User: The target is bacterial thioredoxin: MHYTCPSCAAINRIPEDQQQKLQAQCGRCKQPLFNGHPVELNDSNFQRFLLKNDLPVVVDFWASWCGPCQMMAPVFTQLCGQMQQQMRFAKVNTEQAQQTSAQLGIRSIPTLIVYHQGKEIDRLAGALPAPQLQQWLQAALSKIH

The starting minibinder is: QSFYEAYQKFLKRLAKRKGSLTAFELMQEFNAFPYEWYLKNGKPDAKDYKRSLKEIKEFIASN

Co-folded model of the target and the binder:
């Protein structure tokens, strides 16, 4: 499967062996491909990221001034660590990605959107605790055929 | 008008229809107002937003 490096954005092919997946390094920059952290996206790389990854992608739209966004951030990172082999986790700071946020019709934050192959699968407005967010993500994944 | 003053007016308007909204619909209203205000006015003052979040907590508890 194709997987963009979280450090240098180079496209990598990940082997099917799960142990090799966890230890996989970028062929270009040699940094870990699975580093347990959401990828930061902006107006210049958002669409490319959605199209260049074979895994489903969940995107957290947030802003630094948004208290509920800050409270959800550790939950989102926790689930990234738990689910990074099932889906990509990404974050978009709406203060720095105003074109993307407007084009996607973001009207509240935090907002979560699940994508697969560039197509929106589901979205959710609001912060959730880890169990409810995980349940919502699993439900979104089940819609992908 | 400050972000806090605008939020106070919003909560007064929301109170009139609070009983017709679910907890989920209330949370959607609380999250949408600050983003809508931001789009028109720029970044909310951090102290005003923190103060407004405390008011939201009390607003919910009055149910």
């Amino acid at each position: 499967m194709h997987y963009t490096c979280p450090s240098c954005a180079a496209i990598n092919r990940i082997p099917e062996d799960q142990q090799q997946k966890l230890q996989a390094q970028c062929g270009r920059c040699k940094q870990p491909l699975f580093n347990g952290h959401p990828v930061e996206l902006n107006d210049s790389n958002f669409q490319r990221f959605l199209l260049k990854n074979d895994l489903p992608v969940v995107v957290d739209f947030w802003a630094s001034w948004c208290g509920p966004c800050q409270m959800m951030a550790p939950v989102f990172t926790q689930l990234c660590g738990q689910m990074q082999q099932q889906m990509r986790f990404a974050k978009v700071n709406t203060e720095q990605a105003q074109q993307t946020s407007a084009q996607l019709g973001i009207r509240s934050i935090p907002t979560l959107i699940v994508y697969h192959q560039g197509k929106e699968i589901d979205r959710l407005a609001g912060a959730l605790p880890a169990p409810q967010l995980q349940q919502w993500l699993q439900a979104a994944l089940s819609k992908i055929h | 008008q400050s972000f806090y003053e605008a939020y106070q007016k919003f909560l007064k308007r929301l109170a009139k229809r609070k009983g017709s909204l679910t907890a989920f619909e209330l949370m959607q209203e609380f999250n949408a107002f600050p983003y809508e205000w931001y789009l028109k006015n720029g970044k909310p003052d951090a102290k005003d937003y923190k103060r407004s979040l405390k008011e939201i907590k009390e607003f919910i508890a009055s149910n």

Advisor: All the structures and binding effects discussed here are predicted by computation, not measured.

User: Round 1 is Phe24Met, in the binder's second helix, where the phenylalanine rests against target Leu124. What happens?

Advisor: The mutation is predicted to be tolerated, with no real gain, so the parent stays. Methionine finds no lasting partner, suggesting that the Leu124 contact contributes little.

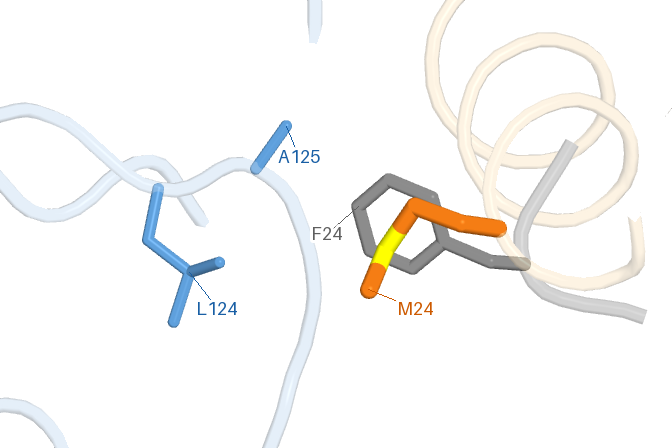
Phe24Met near target Leu124 and Ala125, with the old side chain gray, the new one orange and target residues blue. In every panel, a dashed line is a polar contact in that particular model; the text counts only contacts that most of the models share.

User: Round 2 is Pro34Ser + Tyr35Phe + Lys43Phe. All three original residues contact target Trp65, and Tyr35 also reaches target Thr94, Ile106, Arg107, Ser108 and Ile109.

Advisor: This variant is predicted to bind far worse and is dropped. It has no reliable placement on the target. The packing around Trp65 may be disrupted, but no single mutation can be blamed.

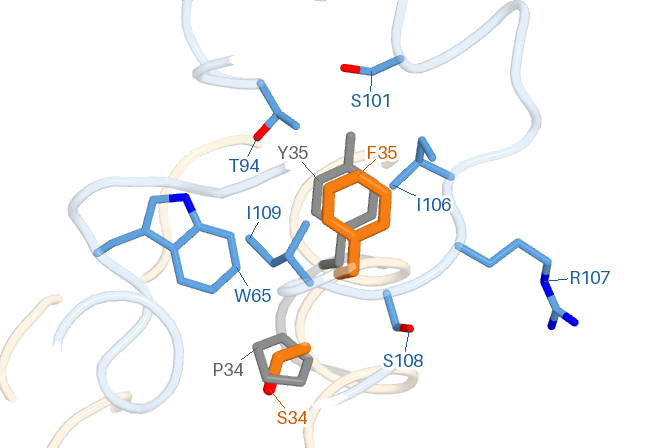
Tyr35Phe and Pro34Ser with target residues including Trp65, Thr94 and Ile109.

User: Round 3 is Phe24Leu + Pro44Trp + Leu53Met. Phe24 meets target Leu124, loop residue Pro44 lies against target Trp65, and Leu53, in the third helix, grazes target Gly67.

Advisor: By the score it is far inferior, and the parent is kept. How it would dock is unclear. A bulky tryptophan might crowd Trp65 or reshape the loop, though its effect is not isolated.

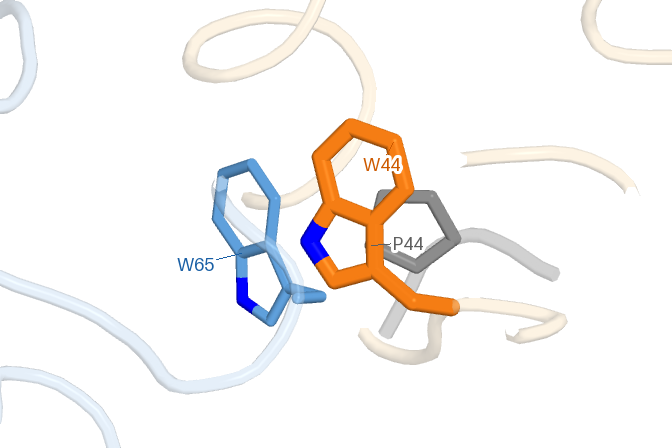
Pro44Trp beside target Trp65, with the variant overlaid on the parent's pose.

User: What about round 4, Phe3Leu? This first-helix residue has no persistent contact with the target.

Advisor: The variant is predicted to bind more weakly and is set aside. Its bound arrangement is uncertain, and contacts do not explain the loss. Perhaps the ring supports the binder's own fold.

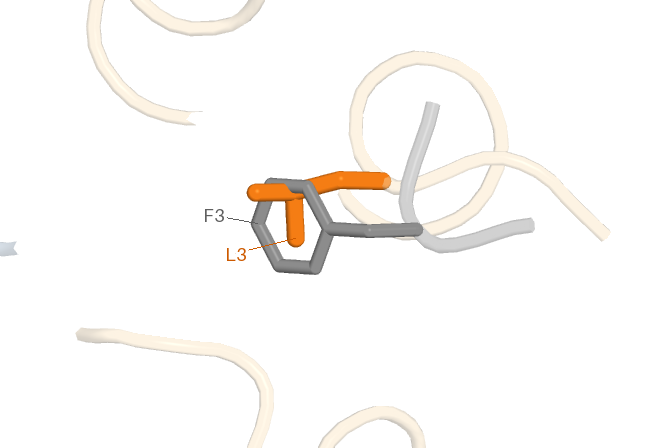
Phe3Leu overlaid on the parent's pose, with no target residue nearby.

User: Round 5 is Tyr35Ile alone. The tyrosine sits among target Trp65, Thr94 and the loop from Ile106 to Ile109.

Advisor: That is predicted to be damaging, so tyrosine stays. No dependable complex emerges. A shorter, branched side chain probably cannot span these surfaces as the aromatic ring does.

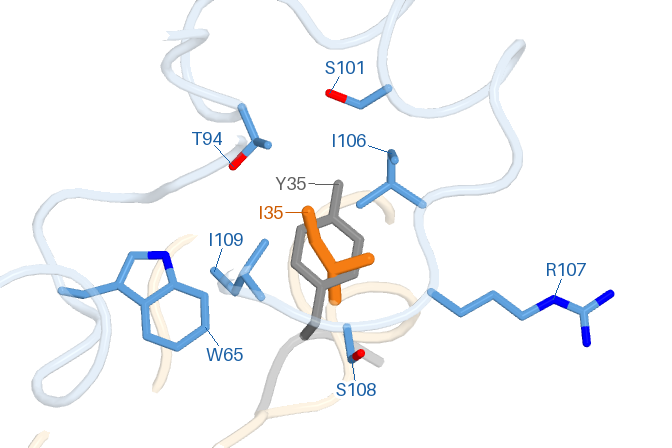
Tyr35Ile among target residues including Trp65, Thr94 and Ile106 to Ile109.

User: Round 6 is Phe30Trp + Ser52Ala + Ile56Met, in the second and third helices. None of the old residues consistently touches the target.

Advisor: The combination is predicted to bind better and becomes the parent. Trp30 brushes target Pro68, while Ala52 and Met56 remain without firm partners. Binder Asn31 gains a backbone-to-backbone hydrogen bond with target Ile109, and Phe24 loses target Leu124. The helices may settle differently, but the credit belongs to the set.

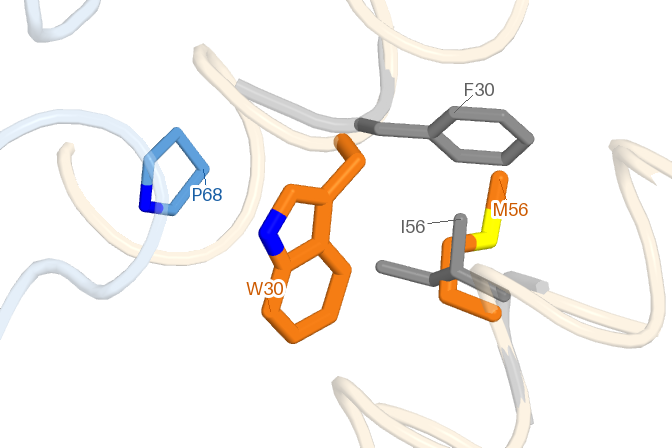
Phe30Trp and Ile56Met with target Pro68.

User: Round 7 is Leu11Lys, at a first-helix position with no regular target contact.

Advisor: It is inferior by the score, so leucine is retained. Lysine does not engage the target either, leaving no explanation at the interface. A charge here might disturb packing between the binder's helices.

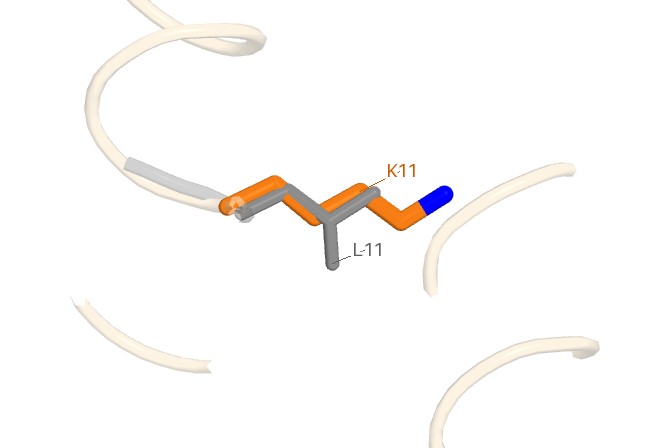
Leu11Lys, with no target residue close enough to show.

User: Round 8 is Asn31His + Ala32Val + Tyr49Trp. Asn31 packs against target Ile109 and shares that backbone bond, while Ala32 skims target Arg107 and Ser108. Tyr49, in the third helix, covers target Trp65 and Cys66 and hydrogen-bonds to the Gly67 backbone.

Advisor: Together they are predicted to be very damaging, and none is kept. The variant cannot be placed with confidence. All three side chains grow, so crowding is plausible, though its source is unresolved.

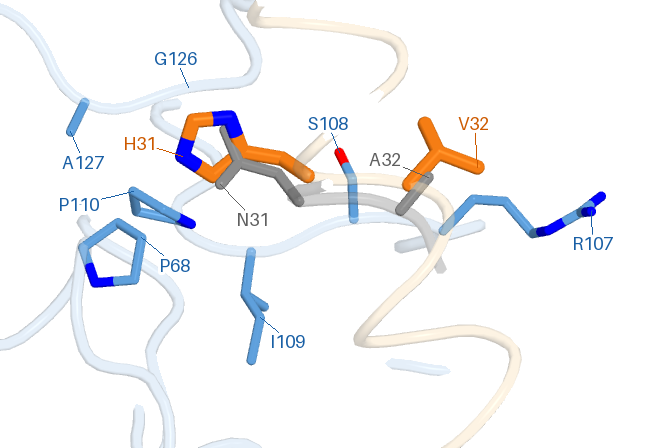
Asn31His and Ala32Val with target residues including Arg107, Ser108 and Ile109.

User: How does round 9, Leu53Glu, fare? The leucine makes only glancing contact with target Gly67 and Pro68.

Advisor: It is superior by the score, and Glu53 is carried forward. Glutamate touches the same residues just as lightly, so contacts do not explain the gain. A polar side chain may suit this rim if it is partly exposed to water.

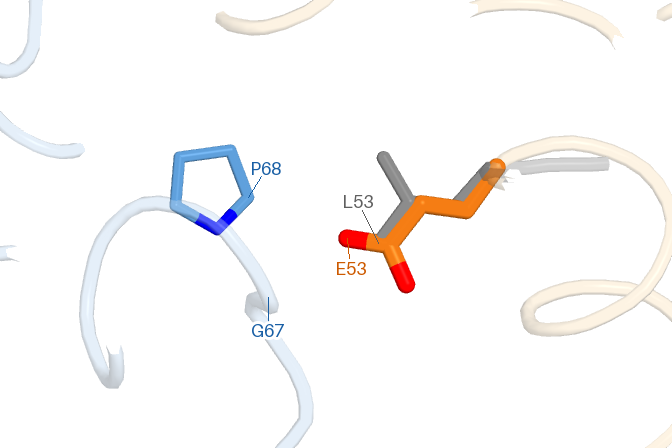
Leu53Glu beside target Gly67 and Pro68.

User: Round 10 is Pro34Ala. The proline lies within the second helix, against target Trp65.

Advisor: This design is predicted to bind far more tightly and takes over as parent. Alanine still meets Trp65. Binder Phe24 gains packing against target Gly126, while Asn31 loses its backbone bond to target Ile109. Proline lacks the amide hydrogen needed for regular helical bonding, so alanine probably lets the helix sit more comfortably along the target.

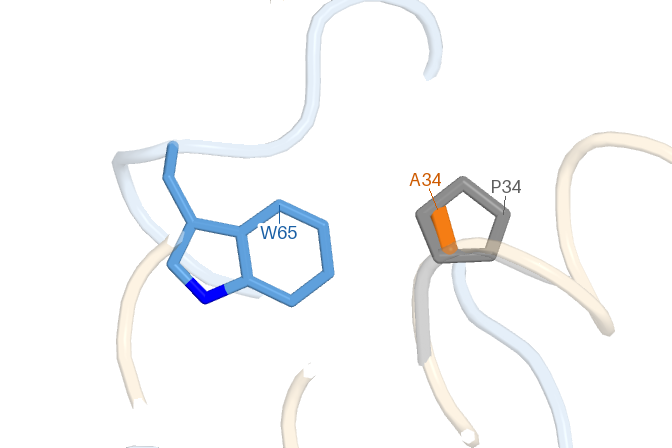
Pro34Ala next to target Trp65.

User: Round 11 is Gln28Met. This second-helix glutamine hydrogen-bonds to the backbone of target Ala125.

Advisor: The variant is predicted to bind worse, and glutamine stays. Methionine only grazes Ala125. It has similar reach but no side-chain hydrogen-bond donor, which likely accounts for the loss.

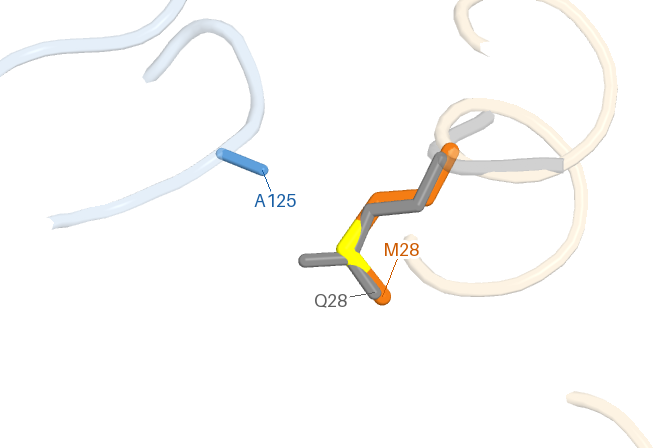
Gln28Met beside target Ala125.

User: Round 12 is Phe24Trp + Ala32Val + Tyr49Val. Phe24 now rests on target Gly126 and Leu128, and Ala32 skims target Arg107 and Ser108. Tyr49 lies across target Trp65, Cys66 and Gly67, keeping its hydrogen bond.

Advisor: The result is far inferior by the score and is discarded. Only faint contacts remain at these positions: Trp24 with target Ala125, Val32 with Arg107 and Ser108, and Val49 with Trp65. Binder Glu53 picks up a hydrogen bond to the Gly67 backbone, but Gln28 loses its bond to Ala125, Asn31 its packing with Ile109, and Lys43 its packing with Trp65. The interface seems to loosen broadly, and any of the mutations could contribute.

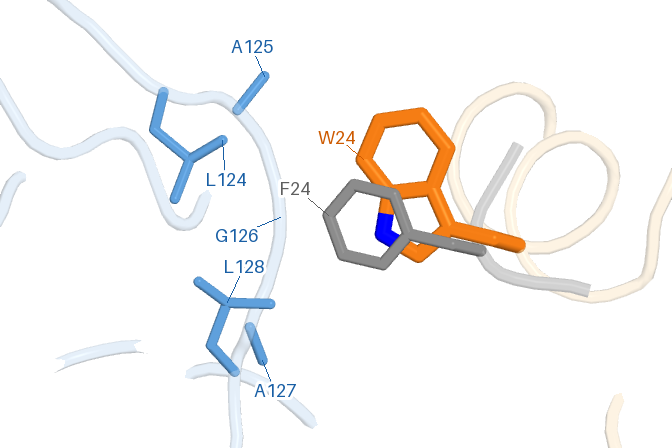
Phe24Trp alongside target Leu124 to Leu128.

User: Round 13 is Tyr49Ala alone, changing that same tyrosine on target Trp65, Cys66 and Gly67.

Advisor: This variant is predicted to bind much more weakly, so the parent stands. Alanine holds no stable target contact. Tyrosine probably matters both for its ring's packing and for its hydroxyl's bond to the backbone, although this round cannot separate the two.

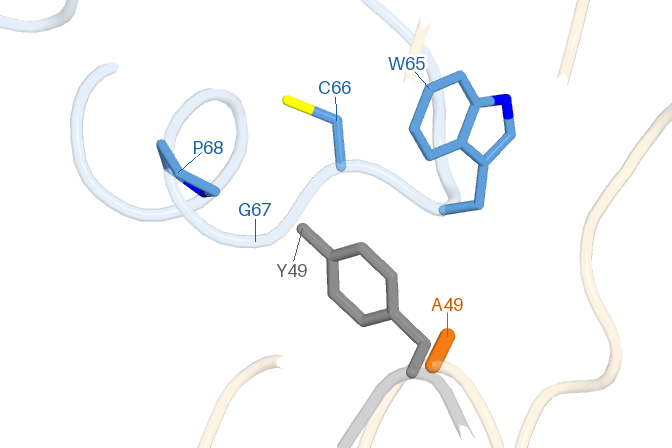
Tyr49Ala with target Trp65, Cys66, Gly67 and Pro68.

User: Round 14 is Glu36Asp + Pro44Leu + Glu53Leu. Glu36, in the second helix, forms a salt bridge with target Arg107. Pro44 contacts target Trp65, and Glu53 brushes target Gly67 and Pro68.

Advisor: The set is predicted to be highly damaging and is not adopted. Asp36 loses the salt bridge, plausibly because it is shorter. Leu44 still meets Trp65, but binder Lys43 no longer does. Leu53 keeps the light contacts while undoing an earlier favorable mutation. Each change may bear some of the cost.

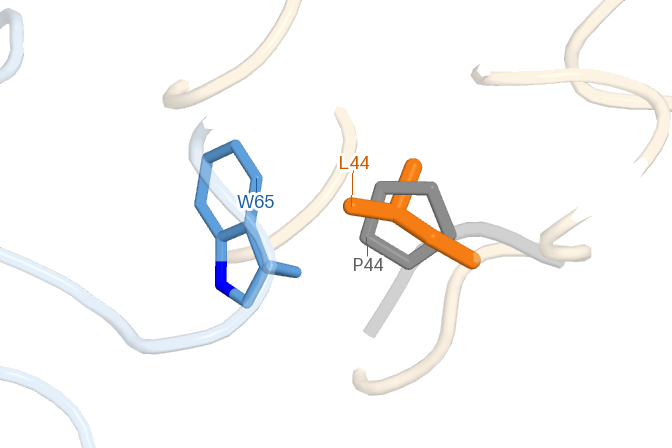
Pro44Leu beside target Trp65.

User: Round 15 is Asn31Asp. The asparagine sits against target Ile109.

Advisor: The two designs are about level by the score, so the parent is unchanged. Aspartate preserves the Ile109 contact, suggesting that size and shape matter more here than neutrality.

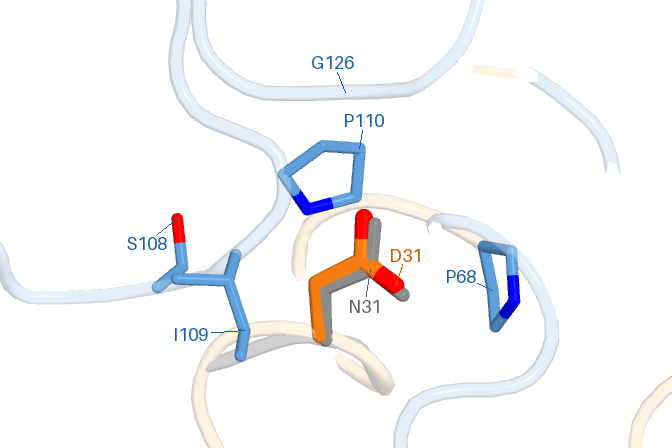
Asn31Asp with target residues including Ser108, Ile109 and Pro110.

User: Round 16 is Ala32Gln, where alanine lightly touches target Arg107 and Ser108.

Advisor: Glutamine is predicted to be tolerated without benefit, and alanine stays. The contacts remain just as slight, so the extra length may point toward solvent.

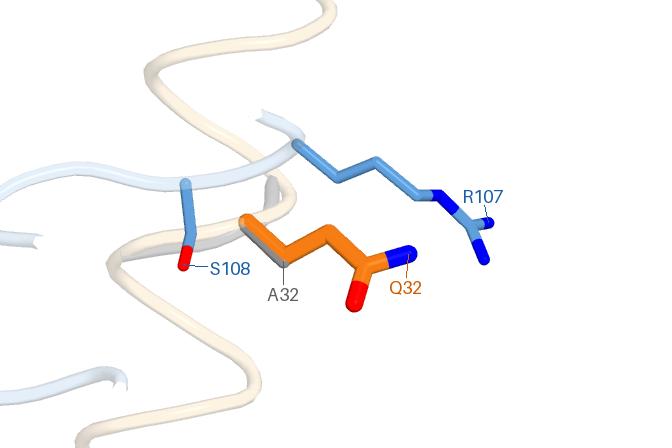
Ala32Gln near target Arg107 and Ser108.

User: Which design is best overall?

Advisor: The design carrying Phe30Trp + Pro34Ala + Ser52Ala + Leu53Glu + Ile56Met is predicted to bind far better than the start, with a confidently modelled interface.

Its sequence is: QSFYEAYQKFLKRLAKRKGSLTAFELMQEWNAFAYEWYLKNGKPDAKDYKRAEKEMKEFIASN

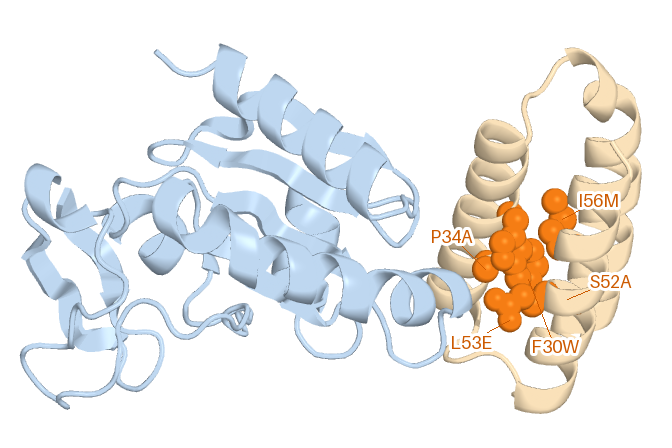
The final complex, with the target pale blue, the binder pale orange and side chains that differ from the start as orange spheres.

User: What does this target want from a binder?

Advisor: The predictions favor surrounding target Trp65 with binder Ala34, Tyr35, Tyr38, Lys43, Pro44 and Tyr49. They prefer tyrosine at 35, reaching the target's Ile106 to Ile109 loop, and at 49, bonding to the target's Gly67 backbone. At 34 they strongly prefer alanine to proline.

Along the second helix, the favored design has a hydrogen-bond donor at 28 for target Ala125, asparagine at 31 against Ile109, and glutamate at 36 for Arg107, though that glutamate is never tested alone. Hydrophobic Phe24 and Met27 cover target Gly126 to Leu128. At the rim, glutamate is favored over leucine at 53.

Methionine at 24, aspartate at 31 and glutamine at 32 appear neutral where tried. The predictions argue against replacing Tyr35 or Tyr49 with smaller aliphatic residues, removing the donor at 28, or assuming that binder residues away from the interface, such as Phe3 and Leu11, are free to change.